User: A histidine sits midway along a strand of my target, a DUF458 domain-containing protein from Bacteria candidate phyla, and an 89-residue minibinder is modelled beside it. How do the two fit together?

Target: MTPKIDPQNQISATEMEYFNSPTLGRISFENLVQEIVRYIGEDPKQQYQVVVGTDSPGTAMADFVTAIVVRKIGHGGRYWWHRSEPKKFYQRFTRERIYLEVSRSINVALLLTERLKKHLEISQIVKKEGEVSVSYHLSIAFEVHVDLGENGATKDMIKEVLGMVRGYGFDAKTKPESYGASAIADRHT

Starting binder: MKYKEKEYIEKKFKKNKNGDEYEGKIKAYESEDGESLILGSLTITKPGRRMLFGEVHRIKRKLSEKEVEKIVKKIAKKLKKKAKKILKE

Predicted starting complex, target first:
Amino acid sequence: MTPKIDPQNQISATEMEYFNSPTLGRISFENLVQEIVRYIGEDPKQQYQVVVGTDSPGTAMADFVTAIVVRKIGHGGRYWWHRSEPKKFYQRFTRERIYLEVSRSINVALLLTERLKKHLEISQIVKKEGEVSVSYHLSIAFEVHVDLGENGATKDMIKEVLGMVRGYGFDAKTKPESYGASAIADRHT
Amino acid sequence: MKYKEKEYIEKKFKKNKNGDEYEGKIKAYESEDGESLILGSLTITKPGRRMLFGEVHRIKRKLSEKEVEKIVKKIAKKLKKKAKKILKE
Repeated sequence: MTPKIDPQNQISATEMEYFNSPTLGRISFENLVQEIVRYIGEDPKQQYQVVVGTDSPGTAMADFVTAIVVRKIGHGGRYWWHRSEPKKFYQRFTRERIYLEVSRSINVALLLTERLKKHLEISQIVKKEGEVSVSYHLSIAFEVHVDLGENGATKDMIKEVLGMVRGYGFDAKTKPESYGASAIADRHT
Repeated sequence: MKYKEKEYIEKKFKKNKNGDEYEGKIKAYESEDGESLILGSLTITKPGRRMLFGEVHRIKRKLSEKEVEKIVKKIAKKLKKKAKKILKE
């Protein structure tokens, strides 16, 4: 069974969702974007990376966890996550589950790209300072993490899924380089 | 205090070749306090890579139209060079 999910068709659903912040609790997607803008604005001369990944447990009842990680290269980072309601999967739909995970990550990454681009164009990242003229250079790279390894039943999907992510214009990482979205979320449960 | 968009030069540039693309925009603003703000953005997209770059220049005085044009051209040249370098990688 081949899923027919277009990540771009899911963008409006993501805008209506709430994400979890380790420090602010449950926040809207727009507030999450503002937190990213604030983080970058605190040290705008650094290089930043935005990483989006989605995973689910391999159980019959599975919730999808999507994590957004913003790294300040060479320093630290911040993260947020969304945990969906559990959904029932039969074993014959393992391929469908993987496509839903990847499509979700692409959708979130596309939306973040658009929102961060808009903030660059309207000076919301600019930190105001005294009487001195200032110049800043901002650098943001985007990456999608895919919860697949080179073993087992999912091995034949790796090339196809990485090709899809890269076709949308994102660098892609798999295990073991990828973050675990559920592991990120469970640190605060 | 908010910046108001003035009728300074808004420069847009875009290139799309074989699935590789870049797009940039440079806008100039002036505040009621006589400060100038020049914002440059650059989006680069190709298979397997997406990056946003920004240039933010806040000048604590009002700039003439000629001064704005000179700075905008300099930023545009810088951003186009950056895009071409990255797309060659």

Reply: Every structure and outcome here comes from computation, with no binding measured experimentally. That histidine is the target's H137. Binder residues 50 to 58 pair with its strand through backbone hydrogen bonds, while other binder side chains reach the neighboring target helix around K117 and E121. Residues numbered above 89 always belong to the target, and the rest are the binder's unless stated otherwise. Each variant is compared with the reference, the best design so far.

User: What does K25L+R58M+K60E do?

Reply: It is a poorer predicted binder than the start. L25 still touches the target's E121 but cannot form lysine's salt bridge. M58 keeps the strand pairing with V134 but loses a hydrogen bond to the E129 backbone, and E60 only grazes the loop where K60 rested against E131 and V132. Losing these positive charges near acidic residues may hurt, though no single mutation can be blamed.

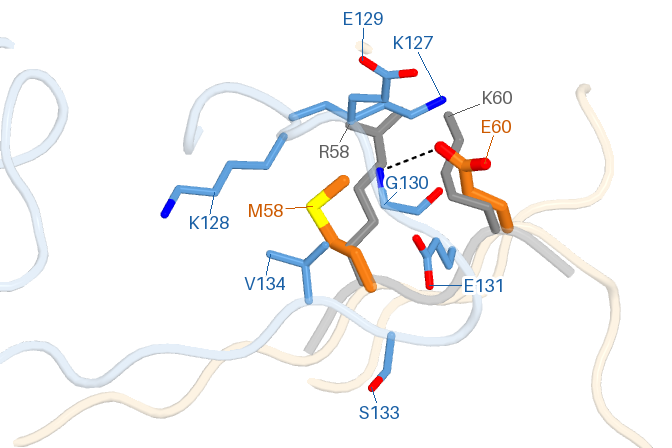
R58M and K60E beside target residues K127 to E131, S133 and V134, with old side chains gray, new ones orange and the target's residues blue. Here and below, any dashes link polar atoms that lie close in one sampled model; some don't hold up in repeat predictions, and the text doesn't count them.

User: And I59A by itself?

Reply: That ranks lower. Both isoleucine and alanine merely brush the target near S133, and the variant even gains hydrogen bonds elsewhere, so the contacts do not explain the drop.

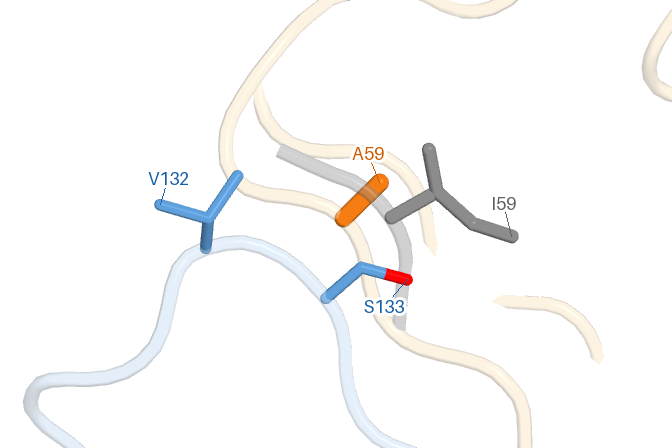
I59A next to the target's V132 and S133.

User: What about L39M?

Reply: Predicted affinity is much lower. L39, on the binder's third strand, lies against target residues E121, I122 and S123, whereas the methionine variant has no reliable modelled placement. Both side chains are hydrophobic, so leucine's branched shape may be what matters.

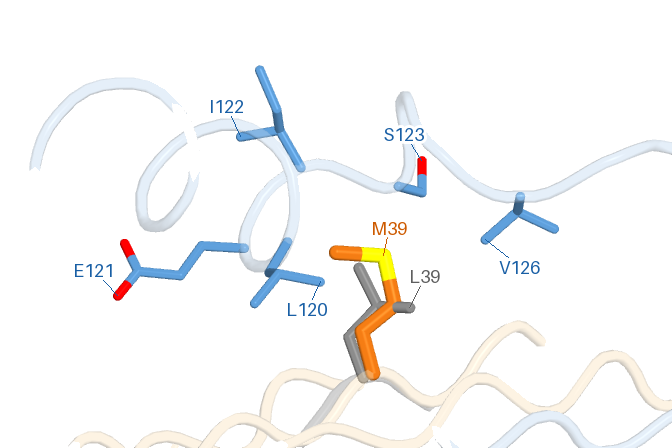
L39M laid onto the earlier design's pose, near target residues L120 to S123 and V126.

User: How does L39V+S41Y+R50Q fare?

Reply: It is far inferior by the score, and the complex becomes too uncertain to read. In the reference, R50 lies against the target's T113, F142 and F170 and hydrogen-bonds to the Y168 backbone. Glutamine may be too short for that role, but valine also shortens L39, and tyrosine adds bulk where S41 skims L120 and E121.

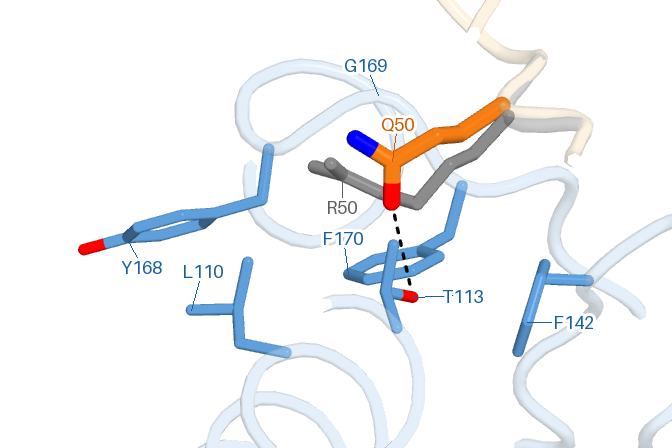
R50Q among the target's L110, T113, F142, Y168, G169 and F170.

User: What happens with L52N+G54D+I59N?

Reply: This is computed to be strongly unfavorable, with no trustworthy pose. L52 normally nestles among the target's L116, K117, L120 and I140, and G54 pairs with the L138 backbone. Polar groups probably suit this greasy stretch badly, although the mutation at 59 could contribute too.

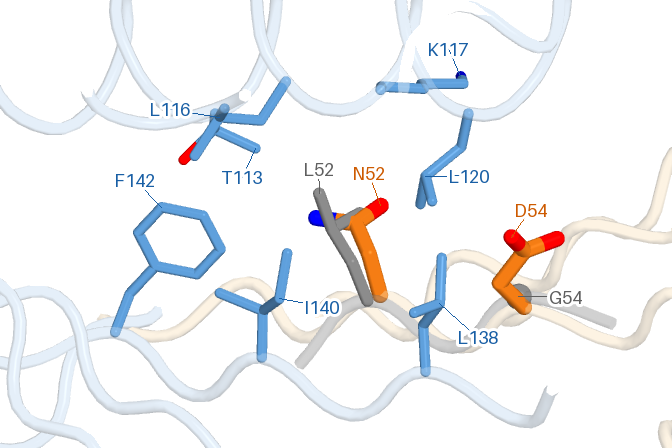
L52N and G54D laid onto the earlier design's pose, near target residues including L116, L120, L138 and I140.

User: And G54M?

Reply: It is a better predicted binder and becomes the reference. Glycine offers only its backbone to L138. Methionine keeps that pairing and adds side-chain contact with L120, E121 and L138, plausibly filling a space between the target's strand and helix. The binder's Y3, Y29 and L37 also settle against I125, while a few contacts disappear, including the salt bridge from E23 to K117.

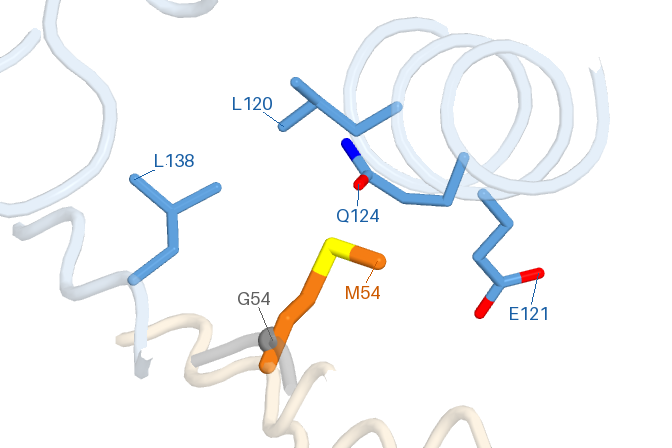
G54M with the target's L120, E121, Q124 and L138.

User: On that background, what does L52S do?

Reply: It ranks far lower. Leucine rests against the target's K117 and I140, but with serine the binder cannot be placed with confidence. This mutation comes alone, so it points directly at position 52: a small polar side chain apparently cannot replace leucine's hydrophobic bulk.

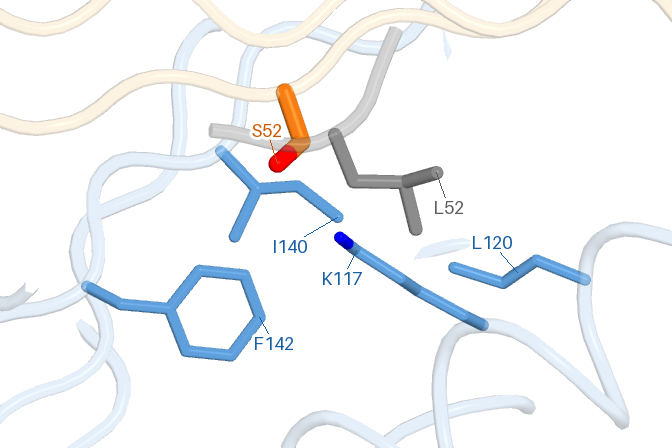
L52S near the target's K117, L120, I140 and F142.

User: What about S41T+R49K+E55D?

Reply: Predicted affinity is higher, and the reference now carries all three mutations. T41 retains serine's hydrogen bond to the target's E121 and adds packing against it. D55 hydrogen-bonds to H137, which the longer glutamate only skims. K49 loses a backbone bond to G169, while T43 gains contact with K117. The closer fit at 41 and 55 may help, but the credit is shared.

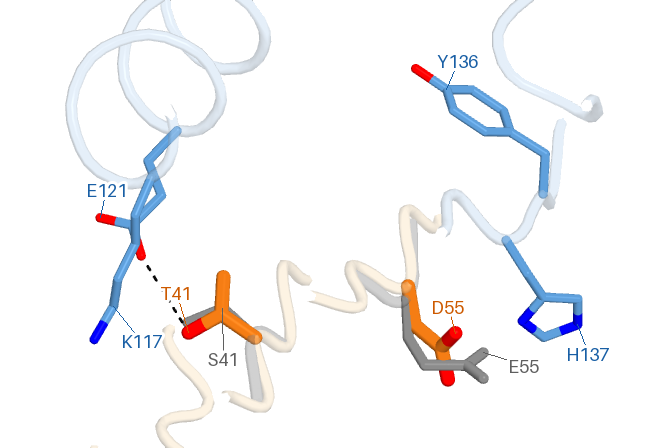
S41T and E55D beside the target's K117, E121, Y136 and H137.

User: Does F53Y change anything?

Reply: It ranks about level, so the reference keeps F53. Tyrosine preserves the contact with the target's S139 and also reaches H137. However, D55 loses its hydrogen bond to that histidine and two other contacts fade, so gains and losses may cancel.

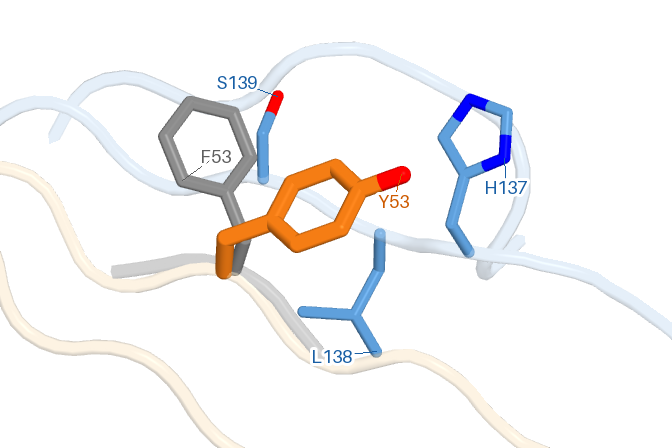
F53Y alongside the target's H137, L138 and S139.

User: How about T41R+L52M+R58S?

Reply: That is a much poorer predicted binder, without a dependable pose. It replaces the threonine fitted to E121, the leucine against K117 and I140, and an arginine that in the reference hydrogen-bonds to Q124 and forms a salt bridge with E129. Any of these could matter, so methionine at 52 cannot be judged separately.

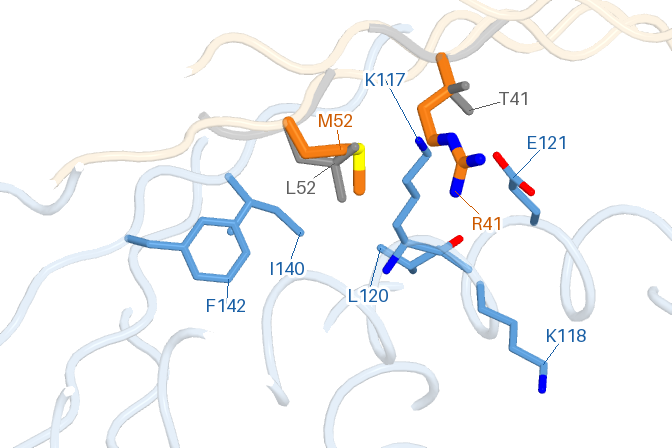
L52M and T41R laid onto the earlier design's pose, near target residues including K117, E121 and I140.

User: And G48P+H57F+K78E?

Reply: The combination is computed to be highly unfavorable. G48, in a binder loop, makes backbone hydrogen bonds with the target's R166 and D171. Both vanish with proline, which lacks an amide hydrogen and restricts the backbone. F57 still touches S135 but loses histidine's hydrogen bond, and E78 gives up a marginal contact with H137. The lost hydrogen bonds are a plausible cause.

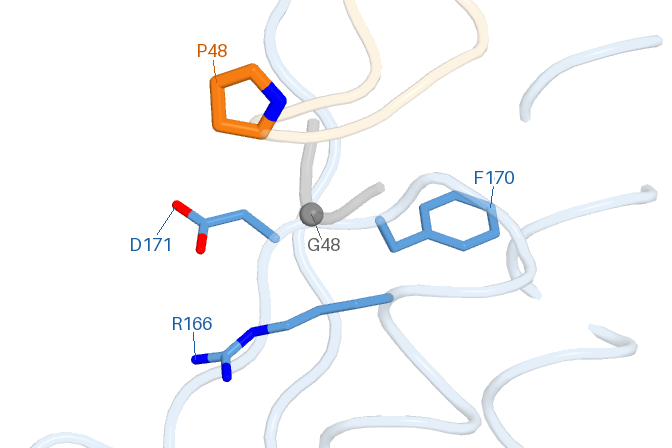
G48P near the target's R166, F170 and D171.

User: What does L39I+R50A+L52A give?

Reply: Much lower predicted affinity, and no credible placement. The alanines remove most of the side chains that meet the target's T113, F142 and F170 from position 50, and K117 and I140 from position 52. Isoleucine also reshapes the residue facing E121 and Q124. Lost packing is a likely explanation, though the mutations cannot be separated.

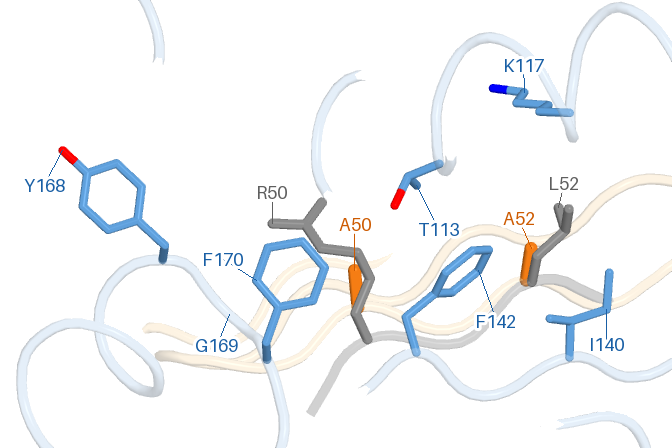
R50A and L52A laid onto the earlier design's pose, near target residues including T113, I140, F142 and F170.

User: What about F53Y+D55N+V56K?

Reply: It is markedly inferior by the score. Y53 trades contact with S139 for H137, and N55 loses aspartate's hydrogen bond to H137. V56 lies against Q124 and Y136, whereas lysine reaches to hydrogen-bond with L120 and S123, and the binder's Y3 and Y29 lose I125. Since F53Y alone is neutral, suspicion falls on the other two, perhaps on a long charged side chain disturbing the helix packing.

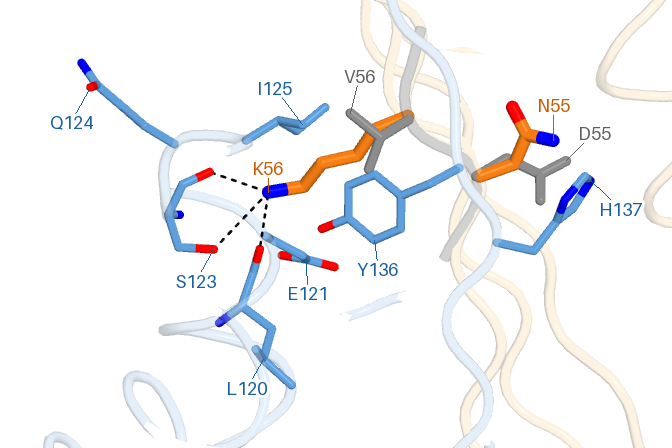
V56K and D55N with target residues including L120, S123, I125, Y136 and H137.

User: How does K25G+G48A+D55L do?

Reply: It ranks lower. Glycine gives up K25's faint contact with the target's E121. A48 touches R166 but lacks glycine's backbone bonds to R166 and D171, and L55 cannot hydrogen-bond to H137. As with proline, a replacement at 48 accompanies lost backbone bonds, though neither variant isolates it.

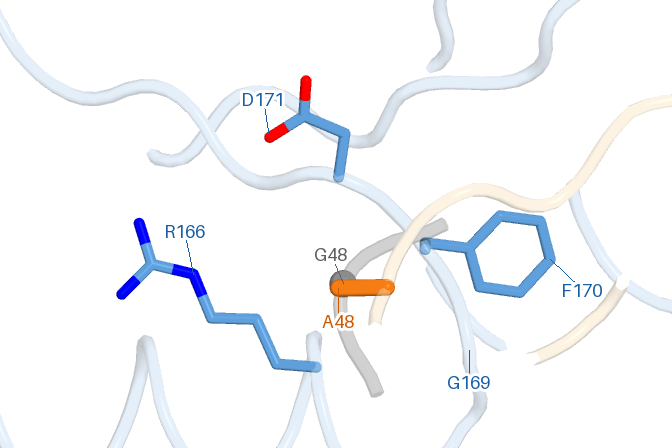
G48A beside the target's R166, G169, F170 and D171.

User: And T43W+T45Q+V56W?

Reply: Predicted affinity is far lower. W43 extends threonine's K117 contact to T113 and F142, while position 45 stays peripheral. W56 keeps Y136 but swaps Q124 for the target's P44. Elsewhere, L39 loses Q124, R58 loses its bond to the Q124 backbone, and L52 shifts from K117 to L120. The bulky rings may pry the helix away from its earlier partners.

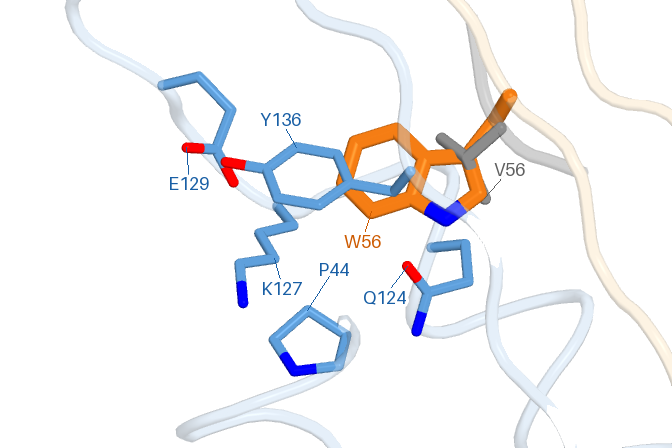
V56W among the target's P44, Q124, K127, E129 and Y136.

User: What does K25W+K27R+K82E do?

Reply: It is superior by the score and becomes the reference. W25 lies against the target's E121, which lysine only grazes, and E82, on the binder's helix, gains a hydrogen bond and packing with H137. Position 27 has no lasting target contact either way. The binder's M1 and Y3 also engage K127, although T41 loses its hydrogen bond, and L39 and T43 lose contact with E121 and K117, respectively. The new contacts at 25 and 82 may help, but neither is tested alone.

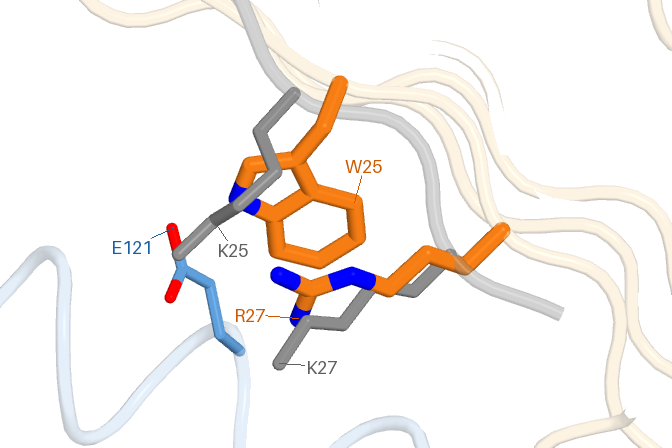
K25W and K27R, with the target's E121.

User: Which design comes out best overall?

Reply: That latest reference, K25W+K27R+S41T+R49K+G54M+E55D+K82E. It is a far better predicted binder than the start, and its interface is modelled with confidence.

Final binder: MKYKEKEYIEKKFKKNKNGDEYEGWIRAYESEDGESLILGTLTITKPGKRMLFMDVHRIKRKLSEKEVEKIVKKIAKKLKKEAKKILKE

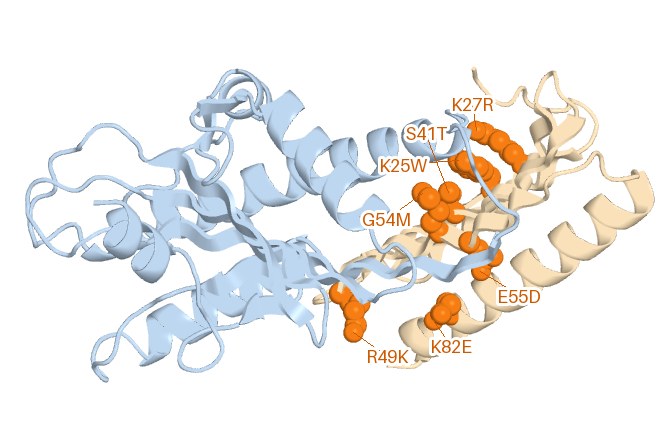
The whole final complex, with the target pale blue, the binder pale orange and side chains that differ from the start as orange spheres.

User: So what does this target want from a binder?

Reply: The predictions favor a strand paired along the target's V134 to F142, with hydrophobic side chains reaching toward the adjacent helix. Single mutations give the clearest support: leucine at binder position 52 against K117 and I140, methionine at 54 against L120 and L138, and leucine at 39 against the helix. Isoleucine also outranks alanine at 59, for unclear reasons, and position 53 accepts phenylalanine or tyrosine.

Combined mutations suggest, less firmly, glycine at 48 for backbone bonds to R166 and D171, arginine at 50 against F142 and F170, compact valine at 56 by Y136, and arginine at 58 near Q124 and the acidic loop. They also favor T41 and W25 against E121, and acidic side chains at 55 and 82 that hydrogen-bond to H137.

The predictions argue against a small polar residue at 52 or methionine at 39 and, more tentatively, against replacing G48, shortening R50, or putting a bulky or charged side chain at 56.